# Shaping a helical minibinder against a Fervidicoccus nucleoside triphosphatase

A tryptophan, with a glutamate beside it, marks one end of the binding site on this nucleoside triphosphatase from Fervidicoccus. From there the site runs across a helix to a strand bearing a phenylalanine. The binder is a 65-residue miniprotein that lays two helices over this surface.

Target sequence: MAVKIYITGPPRSGKTTLIMKILPYLEKLSLRFMGFVTPEQSVGGERKGFNLFFLPWGRQLELASIEQKPGYNMKHGRYWLNPSAGKEIASVLREAINNEEIELIIVDEIGPMELAFREFREAIEDSIVSQKNVIATFHISLSSRFPHIFSEIEKGLIIDLRRMGWEEAHLTLLERIKKVKRSGGKDS

Starting binder sequence: DEDEKFFSLLETFAEEMLKNIQRMKKKGYSPEDIQFSAKEFIEAMKVLIRIYERQKKWEKRKRRR

Backbone model:
Amino acid sequence: MAVKIYITGPPRSGKTTLIMKILPYLEKLSLRFMGFVTPEQSVGGERKGFNLFFLPWGRQLELASIEQKPGYNMKHGRYWLNPSAGKEIASVLREAINNEEIELIIVDEIGPMELAFREFREAIEDSIVSQKNVIATFHISLSSRFPHIFSEIEKGLIIDLRRMGWEEAHLTLLERIKKVKRSGGKDS
Amino acid sequence: DEDEKFFSLLETFAEEMLKNIQRMKKKGYSPEDIQFSAKEFIEAMKVLIRIYERQKKWEKRKRRR
């Protein structure tokens, strides 16, 4: 069965770092992955927004900024959302679902900014129920804001940094990665 | 700027490694466990750098056509 691992915790609890820390192990296993992580933009310790770092290519794109820019018409909290980002994060998930060579979908984060984009909402819902292995982080508010998504996430392994120490969570994640479903032989 | 975004990513990751070392010391982890964790952070940083360098070469190739 496909491995579904979902990581949650308070803001700045190291969720993104956990995702990035597994990359060497994915390479060692020659596990083919696709998706994105969402590092914050900071200048002098002040958070100015969020970026996307797309895997495995390393292409980057702004997800959100405190500055309104041309085409940034949707706001979440104090951040203006890049509409191009919504299309791109949905597109990468659709590619991962439909590409038989991709074994693992990586998403950081299933959160309010990403879920503001309908195309992403639909793509992440389909990813969660797909035959693909999934490793994702999710915002702590997901259970109240999107209970239908959360009910599907509950069928997988939840690592909650409020209950499990960061070091233990990392080891648990590494152990489960060794058990991911590999692409079976596809005959001609 | 793409370089600036990537450098910010590396800075954040290095800060997380430092915090991790401090946290493990406070919790009484052995020196060997702390060293192993630090090495894992360094390996992840190497992967991120390789990914970014490959993307930069790809972008240059596309522009030359």

All structures and effects described here come from computation, and none from experiment. Each variant is built on, and compared with, the baseline, which is the best design so far. Mutations are always in the binder, and residues of the target are identified as such.

## The Gln60 edge and the Pro24 surface

Carrying p.Glu2Arg/p.Tyr29Trp, the binder is predicted to bind about as well as the baseline. Glu2, at the start of the first helix, hydrogen-bonds to target Gln60 through both side chain and backbone, and arginine keeps only the backbone bond. In the loop between the helices, Trp29 rests against target Glu167, which tyrosine only grazes. The loss and gain may cancel, or both may be minor. Neither mutation is kept.

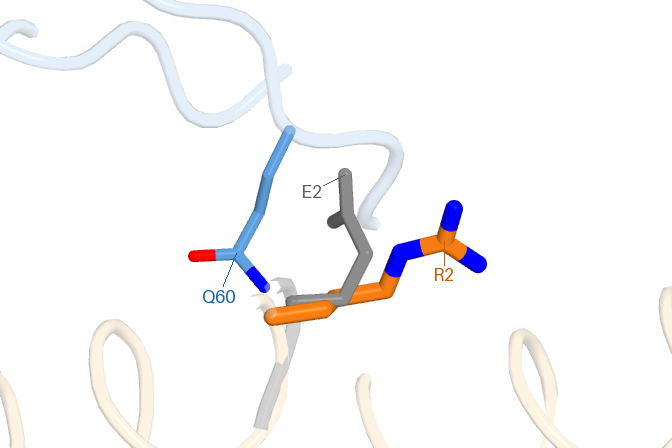
Close-up of p.Glu2Arg beside target Gln60, with the old side chain in gray, the new one in orange and target residues in blue. Throughout, dashed lines are the polar contacts of just the one model drawn; the text goes by what most predictions agree on, which may be fewer bonds.

With p.Val47Pro, the prediction is far weaker binding. Val47, in the second helix, sits against the target's Leu23, Pro24 and Glu27, whereas the variant cannot be placed reliably on the target. Proline lacks the amide hydrogen that a helix needs, so it probably distorts this stretch as well as removing a well-fitted side chain. Valine stays.

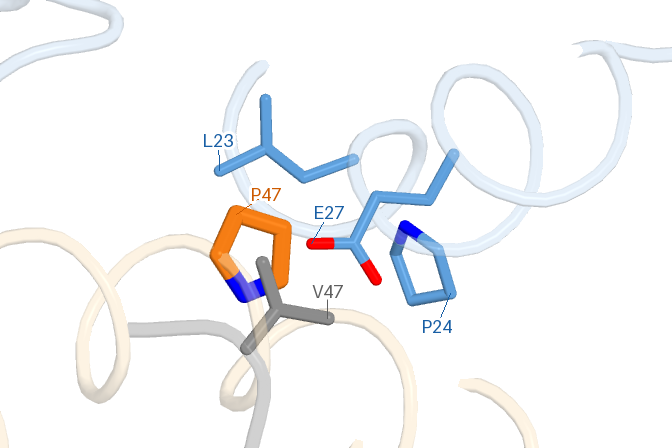
Close-up of p.Val47Pro, laid onto the earlier design's pose, with target Leu23, Pro24 and Glu27.

In the p.Glu40Arg/p.Ala44Gly variant, the modelled interaction is weakened. Glu40 in the second helix forms a salt bridge with target Lys21 and a hydrogen bond with target Tyr25. Arginine loses these and lies against the target's Lys21 and His170, bringing positive charge near the lysine. One turn along, Ala44 nestles against target Pro24, which glycine hardly reaches. Either change could be responsible, and both are dropped.

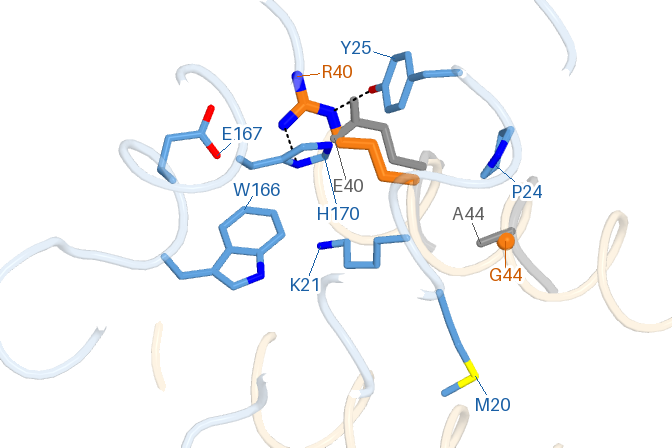
Close-up of p.Glu40Arg/p.Ala44Gly with target residues including Lys21, Pro24, Tyr25 and His170.

Carrying p.Phe6Tyr/p.Ala44Arg, the binder is predicted to be severely impaired. In the baseline, Phe6 of the first helix meets target Phe53, and Ala44 fits close to target Pro24. The variant has no dependable bound model, so its contacts are unknown. A long, charged arginine plausibly overfills the space that holds alanine's methyl group, though the added hydroxyl at position 6 may also contribute. The baseline stands.

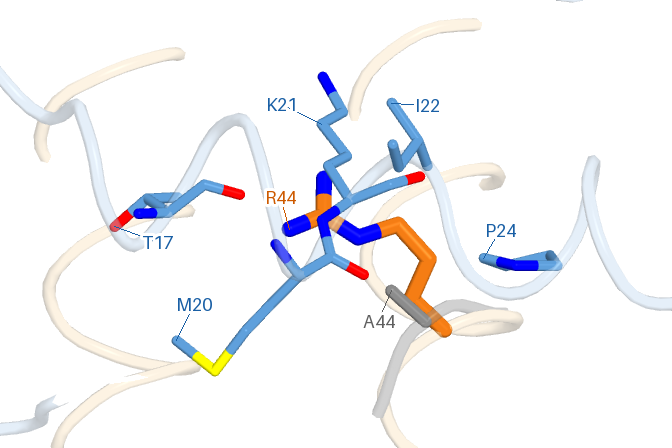
Close-up of p.Ala44Arg, laid onto the earlier design's pose, with target residues including Met20, Lys21 and Pro24.

## Around Gly58, Thr17 and Lys21

Here is how p.Glu2Tyr/p.Glu16Asn fares: it is predicted to bind the target better. Tyr2 keeps the backbone hydrogen bond to target Gln60, lays its ring against the target's Gly58 and Gln60, and hydrogen-bonds to the Gly58 backbone. A glycine leaves the main chain exposed, which suits a flat ring with a polar tip. Midway along the first helix, Asn16 adds a hydrogen bond to target Thr17, which glutamate merely leans on. Elsewhere, binder Glu40 gains a bond to target His170, and binder Lys5 slips off target Gln60. The two mutations cannot be credited separately, and both enter the new baseline.

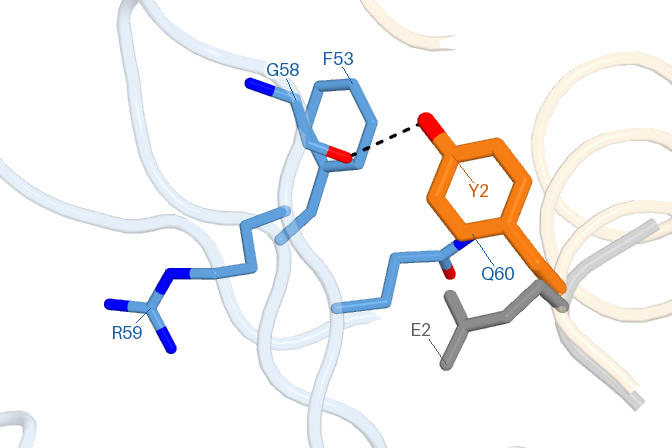
Close-up of p.Glu2Tyr with target Phe53, Gly58, Arg59 and Gln60.

In the p.Phe6Asn/p.Ser37Tyr variant, the computed interaction is greatly weakened. No convincing complex emerges. Asparagine takes away the ring that contacts target Phe53, while tyrosine replaces a small second-helix serine that hydrogen-bonds to target Lys21. Lost nonpolar contact and crowding near the lysine are both plausible causes, and neither mutation is retained.

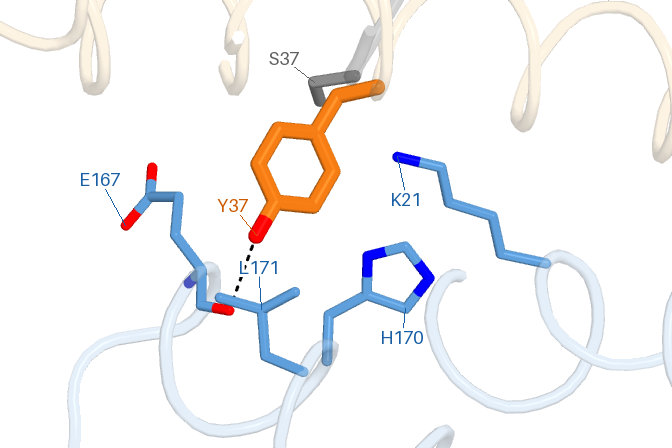
Close-up of p.Ser37Tyr with target Lys21, Glu167, His170 and Leu171.

Carrying p.Asn16Gln/p.Ala44Leu, the binder has lower predicted affinity than the baseline. Glutamine, longer by one methylene, loses the hydrogen bond to target Thr17 and scarcely contacts it. Leu44 presses on the target's Met20 and Lys21 instead of Pro24. Distant contacts also disappear: binder Tyr2 no longer rests on target Gly58, binder Leu9 leaves target Met20, and binder Asn20 loses its bond to target Glu167. This suggests that the bulkier leucine shifts the whole binder. The variant is set aside.

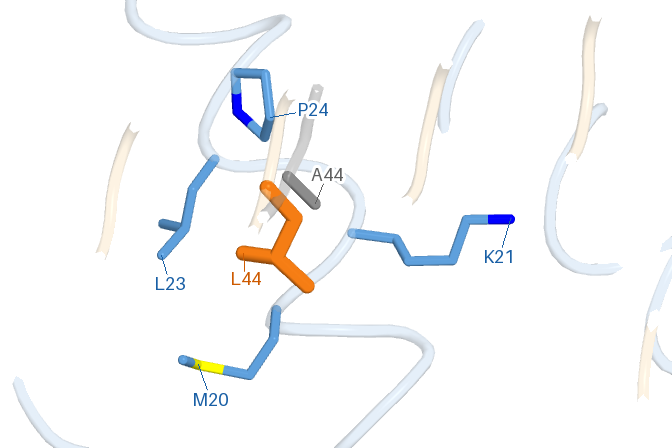
Close-up of p.Ala44Leu with target Met20, Lys21, Leu23 and Pro24.

For p.Asn16Gly/p.Glu40Leu, the prediction is that binding stays about the same. Gly16 gives up the bond to target Thr17, and Leu40 gives up the polar links to the target's Lys21, Tyr25 and His170. The salt bridges from binder Arg23 and Lys27 to target Glu167 also go. In return, the binder's Lys5, Asn20 and Ser37 pick up contacts with the target's Gln60, Trp166 and Glu167, respectively. These polar contacts seem exchangeable, perhaps because water competes for them anyway. The baseline is unchanged.

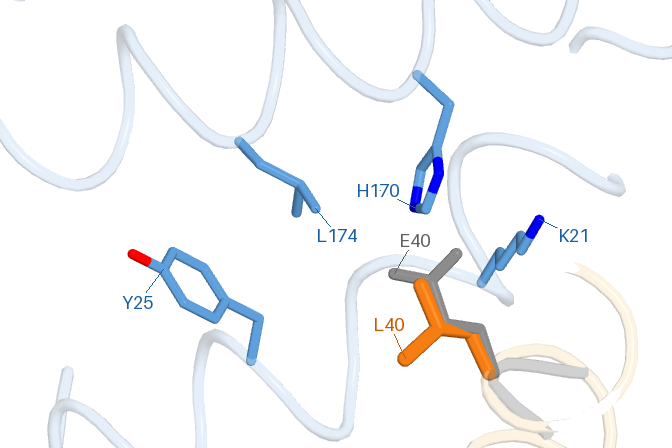
Close-up of p.Glu40Leu with target Lys21, Tyr25, His170 and Leu174.

## The Met20 patch and the outskirts of the interface

In the p.Tyr52Phe variant, the predicted interaction is weakened. Neither ring at this second-helix position makes lasting contact with the target. Yet the binder's Asn20 and Lys27 lose their links to target Glu167, and its Ser37 lets go of target Lys21, while its Tyr2 gains contact with target Arg59. The hydroxyl may help set the binder's own shape, but direct contacts do not explain the result. Tyr52 remains.

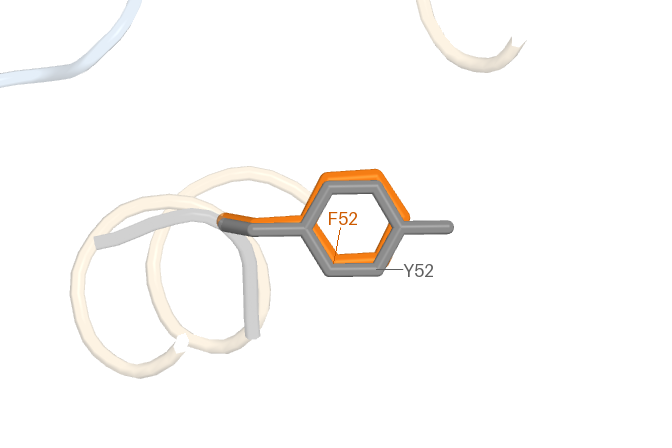
Close-up of p.Tyr52Phe, with no target residue near enough to be drawn.

Carrying p.Phe13Tyr/p.Ala44Leu, the binder is expected to bind far less well. Phe13, in the first helix, covers the target's Thr17 and Met20, and Ala44 faces target Pro24. With both replaced, the binder finds no trustworthy placement. Leu44 has already appeared in a variant with a smaller predicted loss, so Tyr13 may add a penalty by burying a hydroxyl, although the differing partner mutations leave this uncertain. Both are discarded.

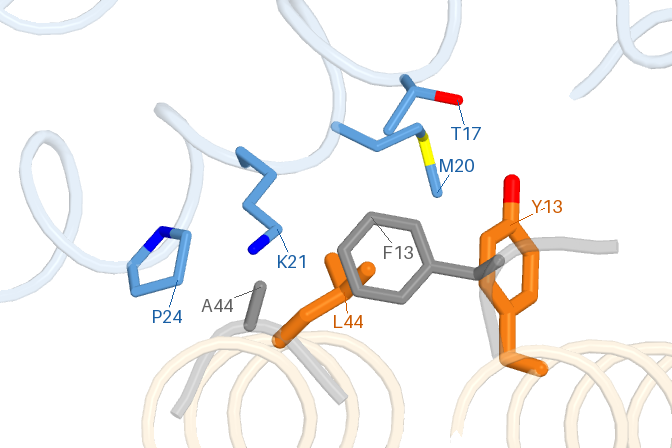
Close-up of p.Phe13Tyr/p.Ala44Leu with target Thr17, Met20, Lys21 and Pro24.

With p.Phe36Lys, the prediction is better binding. Phe36, early in the second helix, only brushes target Tyr25, and lysine has no persistent target partner. Some contacts even lapse, including those of binder Lys5 with target Asn51 and binder Glu40 with target His170. The contacts therefore do not account for the gain, though a helix-friendly, charged residue may suit an exposed position better than a greasy ring does. Lys36 joins the baseline.

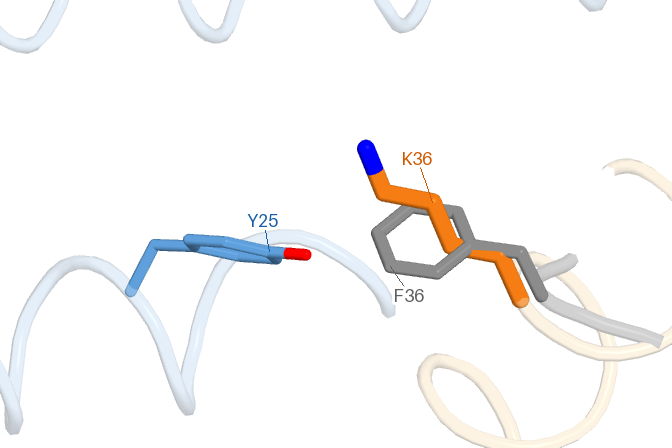
Close-up of p.Phe36Lys with target Tyr25.

In the p.Phe13Gly/p.Lys27Met variant, the modelled interaction is much weaker. Glycine removes the ring that now spans the target's Thr17, Met20 and Lys21, probably leaving a cavity and loosening the helix. Met27, at the end of the first helix, cannot keep lysine's salt bridge to target Glu167. Binder Arg23 loses its bridge too, and binder Glu40 ends up near that same negative charge. Because these bridges were lost earlier without a net cost, the missing ring is the likelier cause. Neither mutation is adopted.

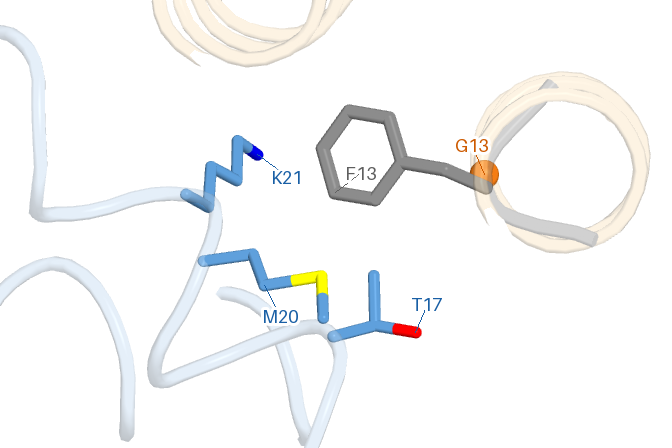
Close-up of p.Phe13Gly with target Thr17, Met20 and Lys21.

Carrying p.Thr12Lys, the binder is essentially unchanged in predicted binding. Although position 12 is next to Phe13 in sequence, neither threonine nor lysine holds on to the target. Binder Leu48 loses touch with target Phe53, without evident cost. Thr12 is left in place.

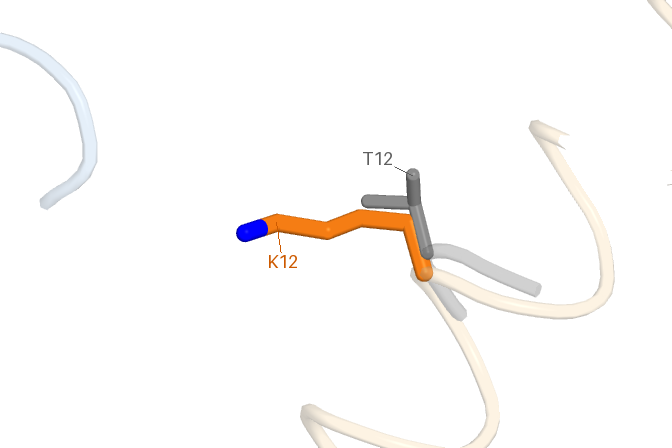
Close-up of p.Thr12Lys, with no target residue close enough to appear.

The p.Lys5Ala/p.Phe13Glu variant is predicted to bind far worse. Its position on the target cannot be established. Lys5, early in the first helix, only skims the target's Gln41, Asn51, Gln60 and Glu62, so alanine probably sacrifices little. Glu13, however, would put a carboxylate where a ring covers target Met20, and burying a charge is usually costly. The baseline is retained.

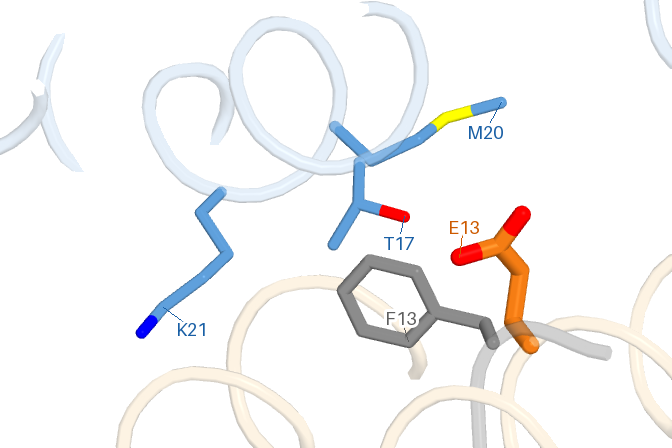
Close-up of p.Phe13Glu with target Thr17, Met20 and Lys21.

## From Trp166 to Trp57 and Phe53

In the p.Asn20His/p.Leu48Val variant, the computed interaction is sharply weakened. Asn20, in the first helix, hydrogen-bonds to target Glu167, while histidine lies against the target's Trp166 and Glu167 without that bond. Val48, in the second helix, still reaches the target's Met20 and Phe53, but it is shorter than leucine and less suited to a helix. Binder Phe13 also loses contact with target Lys21, and binder Lys27 with target Glu167. Crowding at position 20 or a looser fit at 48 could explain the drop, and neither mutation is kept.

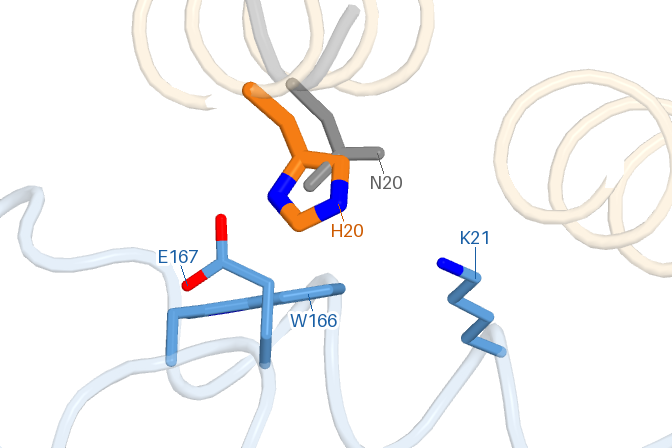
Close-up of p.Asn20His with target Lys21, Trp166 and Glu167.

Carrying p.Asn20Ser/p.Gln55Gly, the binder is improved in predicted binding. Serine keeps the hydrogen bond to target Glu167 and also fits against target Trp166. Late in the second helix, Gly55 trades glutamine's contact with target Gly58 for a main-chain hydrogen bond with target Trp57. Nearby, the binder's Ile51 and Arg54 settle onto the target's Leu55 and Trp57, although some contacts elsewhere fade, including binder Leu48 with target Phe53. Smaller residues may let both ends sit closer, but their contributions are not separated. Both pass into the baseline.

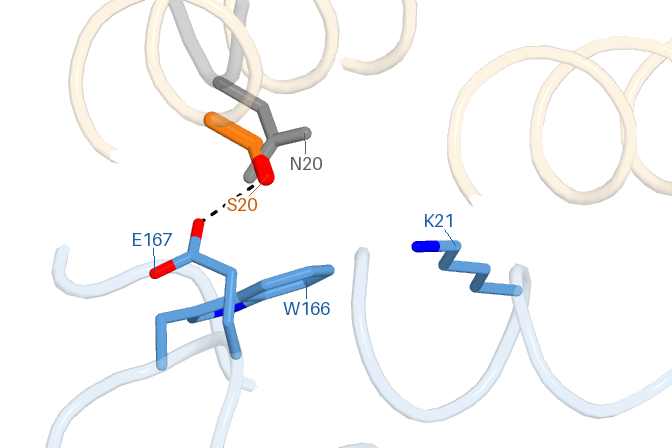
Close-up of p.Asn20Ser with target Lys21, Trp166 and Glu167.

With p.Leu48Met, predicted binding is about the same. Methionine rests against target Met20 just as leucine does, while binder Leu9 loses its contact with that residue. One nonpolar side chain appears to substitute for another of similar size, and Leu48 stays.

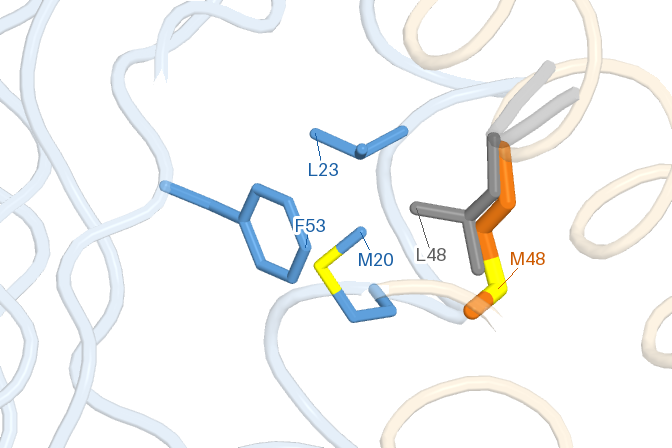
Close-up of p.Leu48Met with target Met20, Leu23 and Phe53.

## The resulting interface

The best design overall carries p.Glu2Tyr/p.Glu16Asn/p.Asn20Ser/p.Phe36Lys/p.Gln55Gly. It is predicted to bind far better than the starting design, and its interface is modelled with confidence.

Final binder sequence: DYDEKFFSLLETFAENMLKSIQRMKKKGYSPEDIQKSAKEFIEAMKVLIRIYERGKKWEKRKRRR

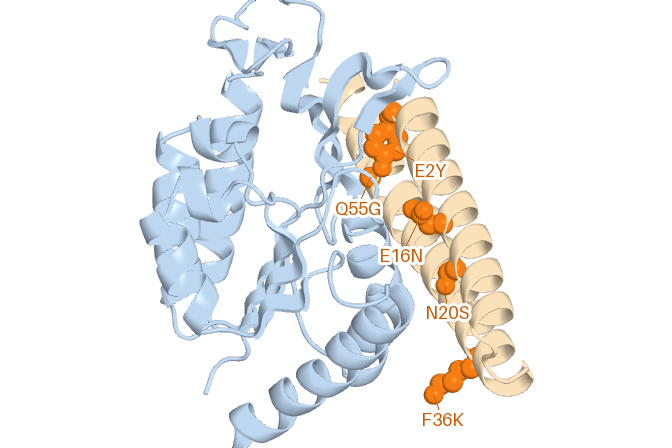
The whole final complex, with the target in pale blue, the binder in pale orange and the side chains that differ from the start as orange spheres.

The predictions favor a nonpolar center on the binder. Phe13 covers the target's Thr17, Met20 and Lys21, while Phe6, Leu9 and Ile51 surround target Phe53, and Phe41 meets target Trp166. Facing target Pro24, the preference is for Val47 and a small alanine at 44. Position 48 accepts leucine or methionine against target Met20.

At the edges, the favored binder has tyrosine at 2 and glycine at 55, both bonding to the main chain of the target's Trp57–Gly58 loop. Short polar residues at 16 and 20 reach the target's Thr17 and Glu167. Each of these four arrives with a partner mutation, so its individual worth is uncertain. Binder Arg23, Glu40 and Arg50 pair with the target's Glu167, Lys21 and Glu27, though the first two appear negotiable. Away from direct contact, lysine is preferred to phenylalanine at 36, and tyrosine to phenylalanine at 52.

The predictions argue against proline at 47 and, from paired mutations only, against replacing Phe6, Phe13 or Ala44. They also disfavor the variants with tyrosine at 37, arginine at 40, or histidine at 20 together with valine at 48.